# Mutational analysis of a minibinder against a YorD domain-containing protein

The binder covered one face of a long helical stretch in the bacteriophage SP-beta YorD domain-containing protein of Paenibacillus elgii. This surface consisted of a leucine-rich stripe bordered by lysines, glutamates and asparagines. All structures and binding outcomes below were predicted by modeling, and none was measured.

Target sequence: MNIKKAILHMYPEAKPDQDFIVFDDGEGPYIAKWDVRDAQHQIVPKPSKEQLEMAYQTAVNAEKSNSPAGSPDDPLSGVKQQNAMLLMTLALKEVELKDLKKQNAGILLTLAKNNIR

Starting binder, 94 residues: DLYKSNALLIQILTILDKFESQQMSITQSFLKESGSKNDKEARRKFISNLIKDTDERIDQITAIKDKAKDDEPVVKIASKIIAELKSIRAVLSN

Folding the sequences together gives this model.
Amino acid sequence: MNIKKAILHMYPEAKPDQDFIVFDDGEGPYIAKWDVRDAQHQIVPKPSKEQLEMAYQTAVNAEKSNSPAGSPDDPLSGVKQQNAMLLMTLALKEVELKDLKKQNAGILLTLAKNNIR
Amino acid sequence: DLYKSNALLIQILTILDKFESQQMSITQSFLKESGSKNDKEARRKFISNLIKDTDERIDQITAIKDKAKDDEPVVKIASKIIAELKSIRAVLSN
Repeated sequence: MNIKKAILHMYPEAKPDQDFIVFDDGEGPYIAKWDVRDAQHQIVPKPSKEQLEMAYQTAVNAEKSNSPAGSPDDPLSGVKQQNAMLLMTLALKEVELKDLKKQNAGILLTLAKNNIR
Repeated sequence: DLYKSNALLIQILTILDKFESQQMSITQSFLKESGSKNDKEARRKFISNLIKDTDERIDQITAIKDKAKDDEPVVKIASKIIAELKSIRAVLSN
């Protein structure tokens, strides 16, 4: 089941990797983040597995009724998006390491000035 | 393949989460203990423990970089993180 396709069928205006995140760590896809909002900016209920399966089946059936071009032409699209998001997350972690470096430098400077007490 | 790339990136992320947690734990233990003992020896041990943990994470991420081999995006981000960890180590050594 393509969870992302199911979600986009239920909420066509949701933005992948912004409003929700689907991770696949090799043991199957799951929703890692849920922040999909309605027009009133209220978080909509996270869909159950059964709701996702029904939405996925409806989307697949709609594609049979129409042209077969319903999703990107690459079946690895979801994995490519996860790859890009992981790289971005690690870039943010790099920034956090620079902050940690500044914290360490500050602690060492304080210790040199003040002898701890 | 992309599944392998994602697995390697997740491993790097996990290592960094553990690094951040361990660095905080070492720092909090030092701050808790520094009020009762000779500051010079406690400071030396504190710095040594931070360096040891940092070196362990550099080694772990280097191994992942080596596994990634021709996966340029993974190699690139791993190299940037290794460089930053080495910069952290340099601060601790001065």

The binder's first helix ran from target Val79 to Leu100, placing binder Leu9, Ile12 and Leu13 around target Leu90. Its third helix followed the stripe from target Leu87 to Ala105, and its second met target Ile107, Leu108 and Leu111. Each step mutated the best design so far, called the parent, and was compared with it.

Step 1. Much weaker binding was computed for R43F with E84F. In the parent, binder Arg43 in the second helix lay against target Leu111, while Glu84 in the third touched target Leu97 and Lys98 and formed a salt bridge with Lys101. The variant could not be placed reliably on the target, so the loss could not be traced to either phenylalanine.

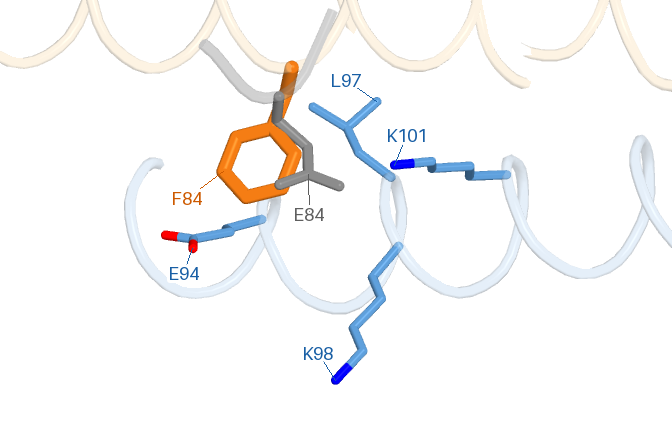
E84F is shown with target Glu94, Leu97, Lys98 and Lys101, with the old side chain gray, the new one orange and target residues blue. Dashes in these pictures mark polar contacts in a single prediction; the text goes by what most predictions agree on, which may be fewer bonds.

Step 2. Predicted affinity with P73H showed no real departure from the parent. Binder Pro73, in the third helix, had rested on target Leu87, whereas histidine found no lasting partner. Binder Leu9 and Ile81 also lost hydrophobic contacts, and Lys80 gained a salt bridge with target Glu94, which may have compensated. The mutation was not retained.

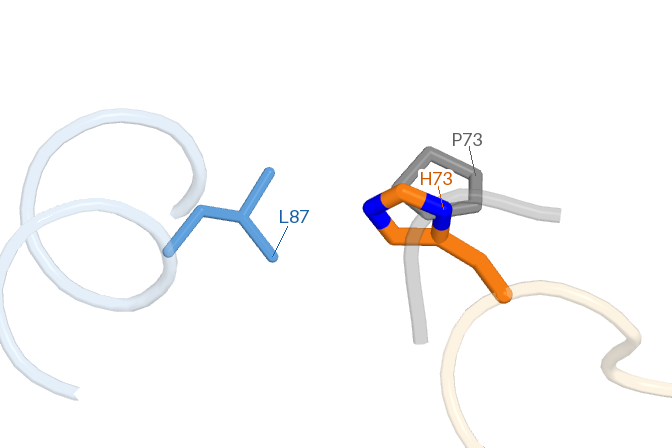
P73H is shown beside target Leu87.

Step 3. The S5T and F46I variant was a weaker predicted binder than the parent. Binder position 5, in the first helix, only grazed target Asn83 as either serine or threonine. In the second helix, the smaller Ile46 lost the contact that Phe46 had made with target Ile107, and binder Pro73 and Ile81 also lost contacts. Reduced hydrophobic packing was a plausible cause, although neither mutation was tested alone.

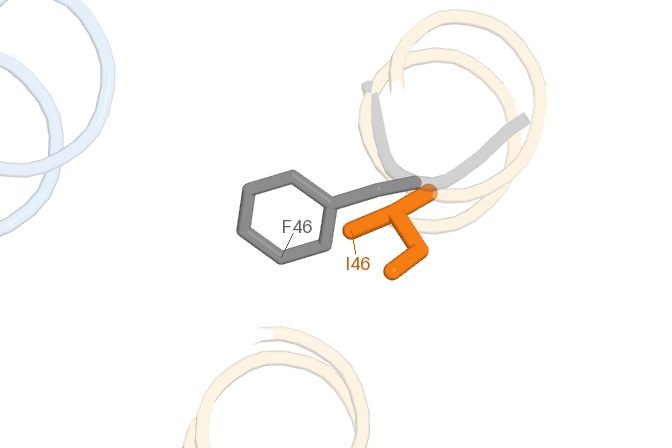
F46I is shown with the parent overlaid on the new pose and no target residue near enough to draw.

Step 4. L9V was expected to lower affinity. Binder Leu9, in the first helix, had nestled among target Leu86, Leu87 and Leu90, but the shorter valine no longer reached Leu87. Binder Asn6 lost its hydrogen bond to the backbone of target Val79, while binder Ser5 gained one to target Asn83. Leucine's extra reach probably filled this hydrophobic patch better.

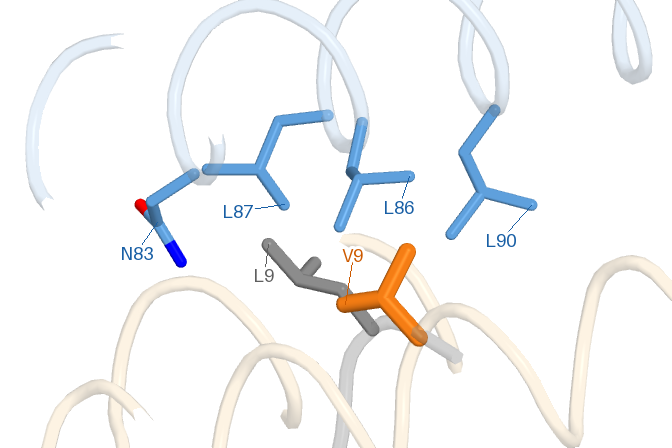
L9V is shown with target Asn83, Leu86, Leu87 and Leu90.

Step 5. With E84R introduced, modeled affinity fell. Binder Arg84 exchanged the glutamate's salt bridge to target Lys101 for one to Glu94 and brought a positive charge close to target Lys98. Neighboring binder Leu85 also lost contact with target Leu97. Repulsion and disturbed packing may have outweighed the new pairing.

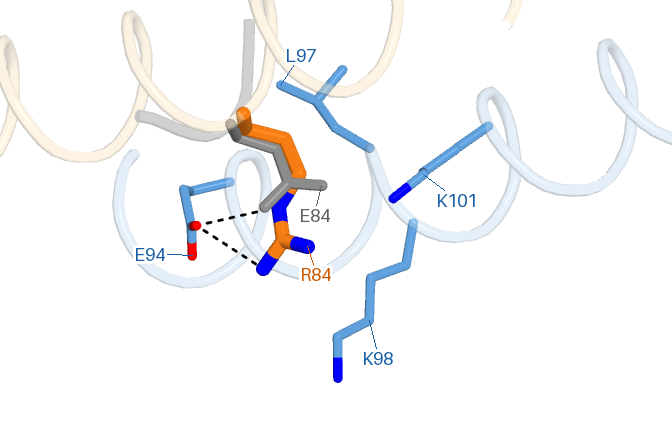
E84R is shown with target Glu94, Leu97, Lys98 and Lys101.

Step 6. Far weaker binding was computed for L9T. Like valine, binder Thr9 kept target Leu86 and Leu90 but lost Leu87, so the contacts alone did not explain the larger decline. Threonine resembles valine in shape but carries a hydroxyl, which suggested an added cost for burying a polar group among leucines.

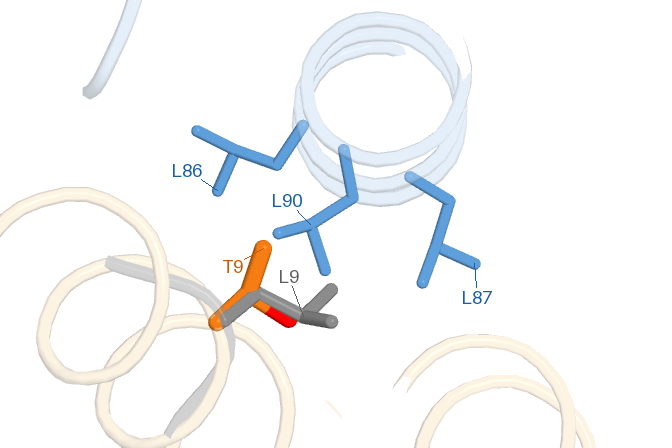
L9T is shown with target Leu86, Leu87 and Leu90, with the parent overlaid on the new pose.

Step 7. Predicted affinity with R43I and I77F declined from that of the parent. Binder Ile43 preserved the contact with target Leu111. In the third helix, Phe77 touched target Leu87 as well as Leu90, but binder Pro73 and Ile81 lost their contacts with those leucines. The ring may have displaced its neighbors, though its effect was not separated from that of R43I.

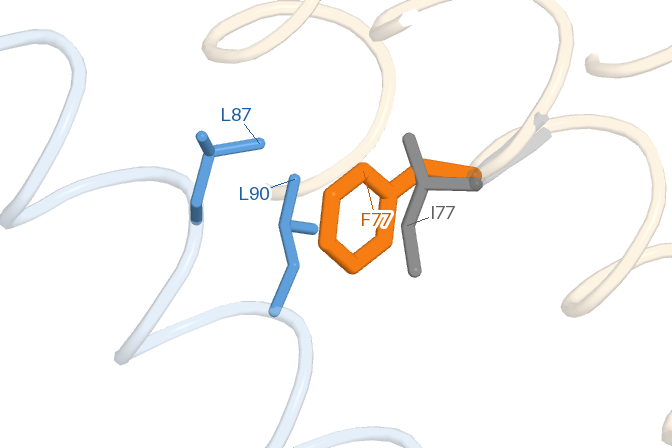
I77F is shown with target Leu87 and Leu90, with the parent overlaid on the new pose.

Step 8. The E20Y variant was essentially no different from the parent in predicted binding. Binder Glu20, in the first helix, had paired with target Lys93 while sitting near the like charge of Glu96. Tyrosine made no persistent contact, so the removal of an attraction and a repulsion may have balanced out. The starting design remained the parent.

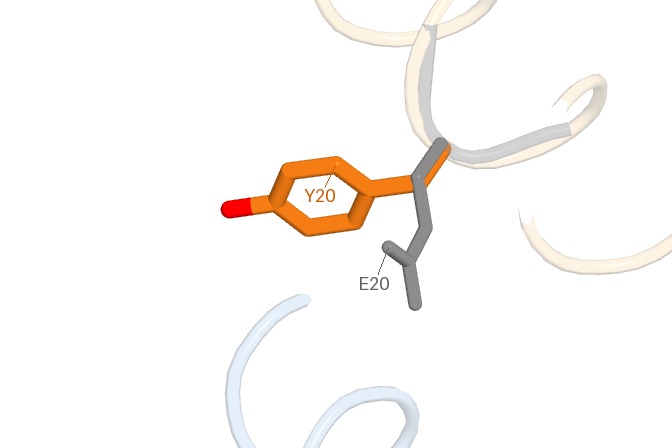
E20Y is shown with the parent overlaid on the new pose and no target residue close enough to include.

Step 9. I10L with K80R was expected to raise affinity. In the first helix, binder Leu10 gave up the isoleucine's contact with target Leu86. In the third, Arg80 formed a salt bridge with target Glu94, which the lysine had merely touched, and binder Glu84 gained a bridge to target Lys98. Better charge pairing was a plausible explanation, but neither mutation was isolated. Both were carried forward in the new parent.

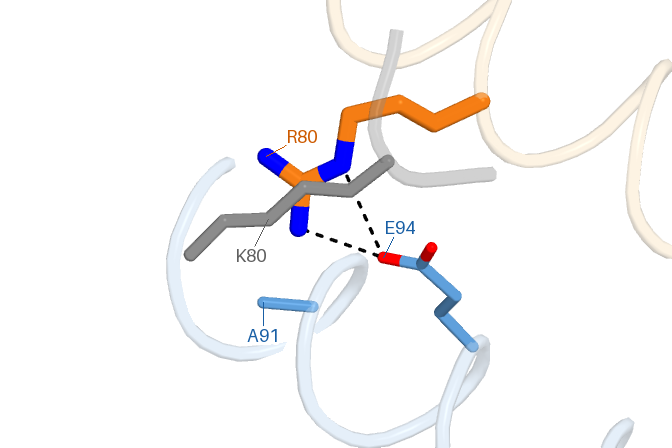
K80R is shown with target Ala91 and Glu94.

Step 10. With L13K and E84R introduced, computed affinity fell. Binder Leu13, in the first helix, had contacted target Thr89, Leu90 and Lys93, and lysine retained only Thr89. Binder Arg84 again paired with target Glu94, replacing the bridges to Lys98 and Lys101, and binder Asn6 lost its hydrogen bonds. Because E84R had already been unfavorable alone, the share due to L13K was uncertain.

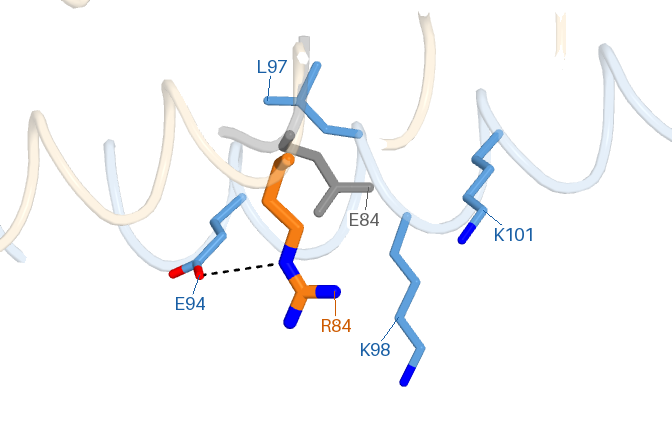
E84R is shown among target Glu94, Leu97, Lys98 and Lys101.

Step 11. Largely unaltered binding was computed for E84D. The shorter binder Asp84 still touched target Leu97, but it lost the bridges to Lys98 and Lys101 and lay near the like charge of Glu94. The bridges therefore appeared dispensable in this parent, suggesting that arginine's earlier penalty owed more to its positive charge or bulk.

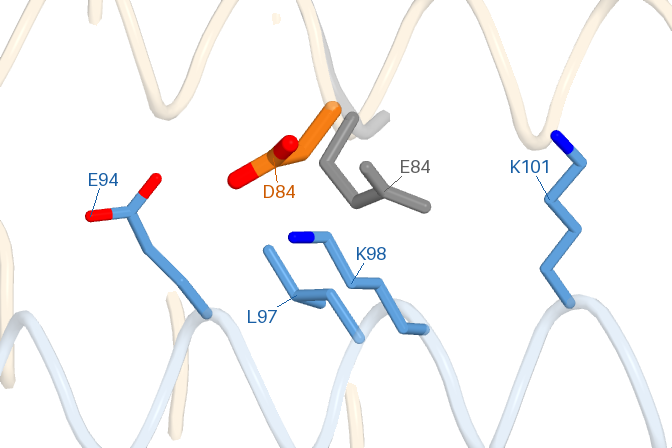
E84D is shown with target Glu94, Leu97, Lys98 and Lys101.

Step 12. Predicted affinity with D17W and S87M stayed close to that of the parent. In the first helix, binder Trp17 traded the aspartate's salt bridge with target Lys93 for packing against Met10, Gln51 and Met54, outside the stripe. In the third, Met87 lacked the serine's hydrogen bond to target Lys101, and binder Glu84 lost its bridge to that lysine. New packing may have offset the polar losses.

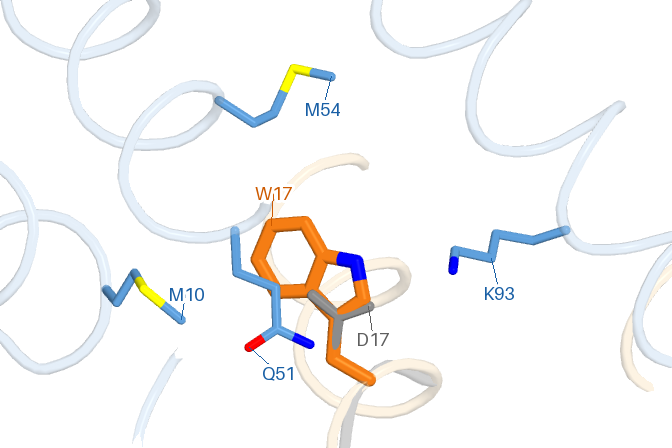
D17W is shown with target Met10, Gln51, Met54 and Lys93, with the parent overlaid on the new pose.

Step 13. The Y3R and S87D variant was predicted to bind about as well as the parent. Binder Arg3, early in the first helix, lay against target Val79 as tyrosine had. Despite its complementary charge, binder Asp87 scarcely reached target Lys101, which lost both the serine's hydrogen bond and the bridge from binder Glu84. Polar contacts with this lysine again seemed to matter little.

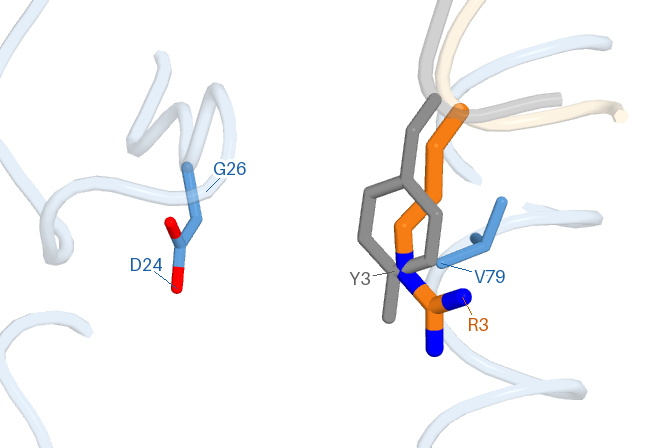
Y3R is shown with target Asp24, Gly26 and Val79.

Step 14. L13R with D17R was expected to lower affinity. Binder Arg13 kept target Thr89 and reached Leu86 but left Leu90 and Lys93, while binder Arg17 could not replace the aspartate's salt bridge to Lys93. That bridge had been lost without net cost in step 12, so a charge at position 13 was the likelier cause, although repulsion between Arg17 and the lysine could not be excluded.

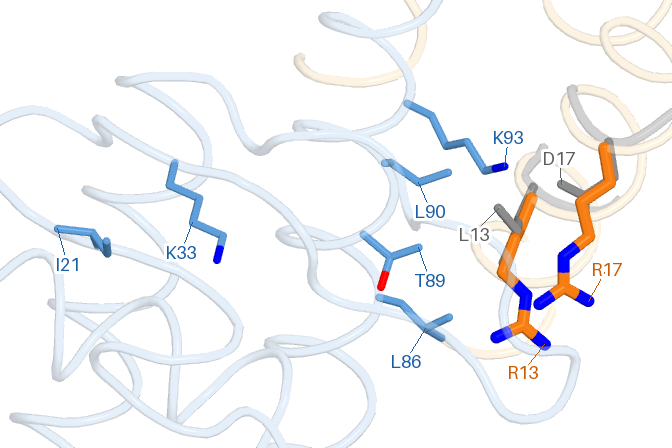
L13R and D17R are shown with target Ile21, Lys33, Leu86, Thr89, Leu90 and Lys93.

Step 15. With R43H introduced, modeled affinity held steady. Binder His43 leaned on target Leu111 as arginine had, and no other contact changed. The position apparently did not need arginine's length or charge.

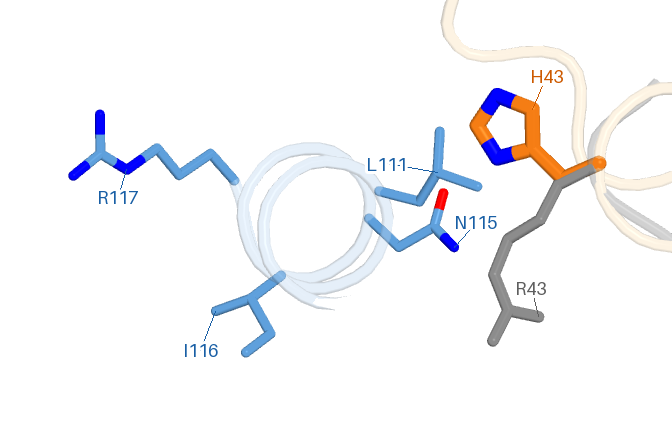
R43H is shown with target Leu111, Asn115, Ile116 and Arg117.

Step 16. Binding computed for L2Y was about the same as for the parent. At the start of the first helix, binder Tyr2 retained the leucine's contacts with target Val79, Lys80 and Asn83, and binder Ser5 gained a hydrogen bond to Asn83. The larger ring seemed to fit without adding an advantage.

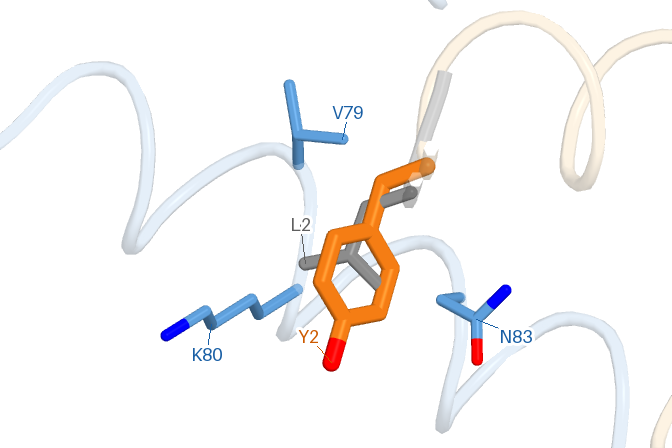
L2Y is shown with target Val79, Lys80 and Asn83.

Step 17. Predicted affinity with F19Y did not depart appreciably from the parent. Either ring at this first-helix position covered target Leu97 and Leu100, suggesting room for the hydroxyl. Binder Tyr3 gained contact with target Ala62, and binder Leu10 with target Met54 and Ala55, without evident benefit. The parent still carried only I10L and K80R.

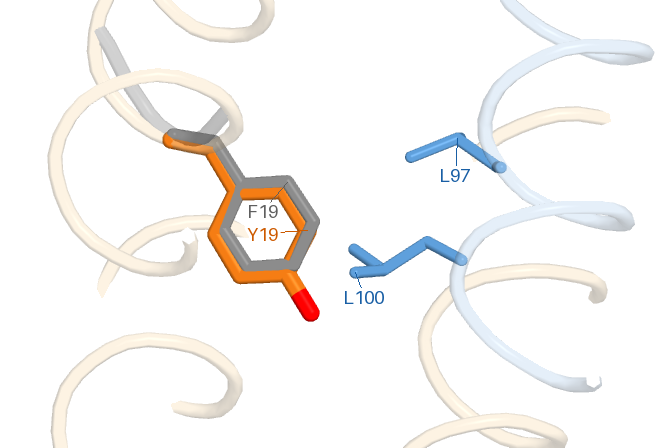
F19Y is shown with target Leu97 and Leu100, with the parent overlaid on the new pose.

Step 18. The L2D variant was a stronger predicted binder than the parent. Binder Asp2 left target Val79, lay against Leu76 and Lys80, and made a backbone hydrogen bond with Asn83. Binder Tyr3 gained contacts with target Thr58, Asn61 and Ala62, while binder Asn6 lost contacts with target Val79, Asn83 and Leu86. Aspartate suits the start of a helix and could complement the nearby lysine, which may have favored this shifted fit. The mutation was kept.

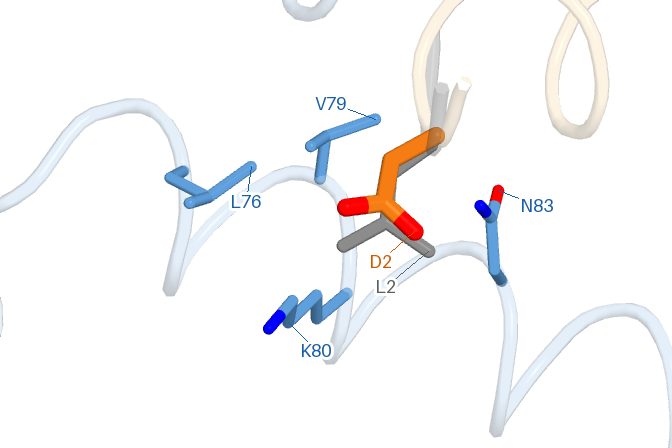
L2D is shown with target Leu76, Val79, Lys80 and Asn83, with the parent overlaid on the new pose.

The best design overall combined L2D, I10L and K80R and was predicted to bind far more strongly than the starting binder.

Final sequence: DDYKSNALLLQILTILDKFESQQMSITQSFLKESGSKNDKEARRKFISNLIKDTDERIDQITAIKDKAKDDEPVVKIASRIIAELKSIRAVLSN

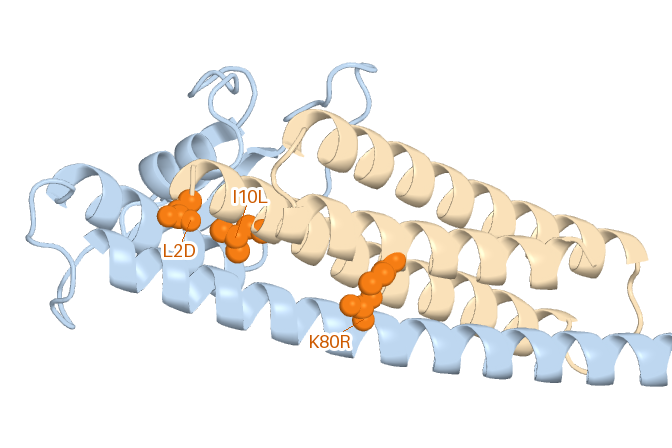
The final complex is shown with the target pale blue, the binder pale orange and the L2D, I10L and K80R side chains as orange spheres.

The final interface was modeled with confidence and extended beyond the leucine stripe. In this model, binder Leu10 contacted target Met10, Met54, Ala55 and Leu86, and binder Asn6 formed hydrogen bonds with target His9, Thr58, Gln82 and Asn83.

Against this target, the predictions favored a hydrophobic center with complementary charges at its edges. Leucine at binder position 9 had the clearest support, while paired mutations pointed less directly to keeping Leu13, Phe46 and Ile77. At the edges, the predictions favored aspartate at binder position 2, arginine at 80 opposite target Glu94 (tested together with Leu10), and an acidic residue at 84. Binder His43, His73, Tyr19 and Tyr20 were tolerated without gain. The changes to avoid, by these predictions, were a shorter or polar side chain at binder position 9, arginine at 84 and, more tentatively, a positive charge at 13.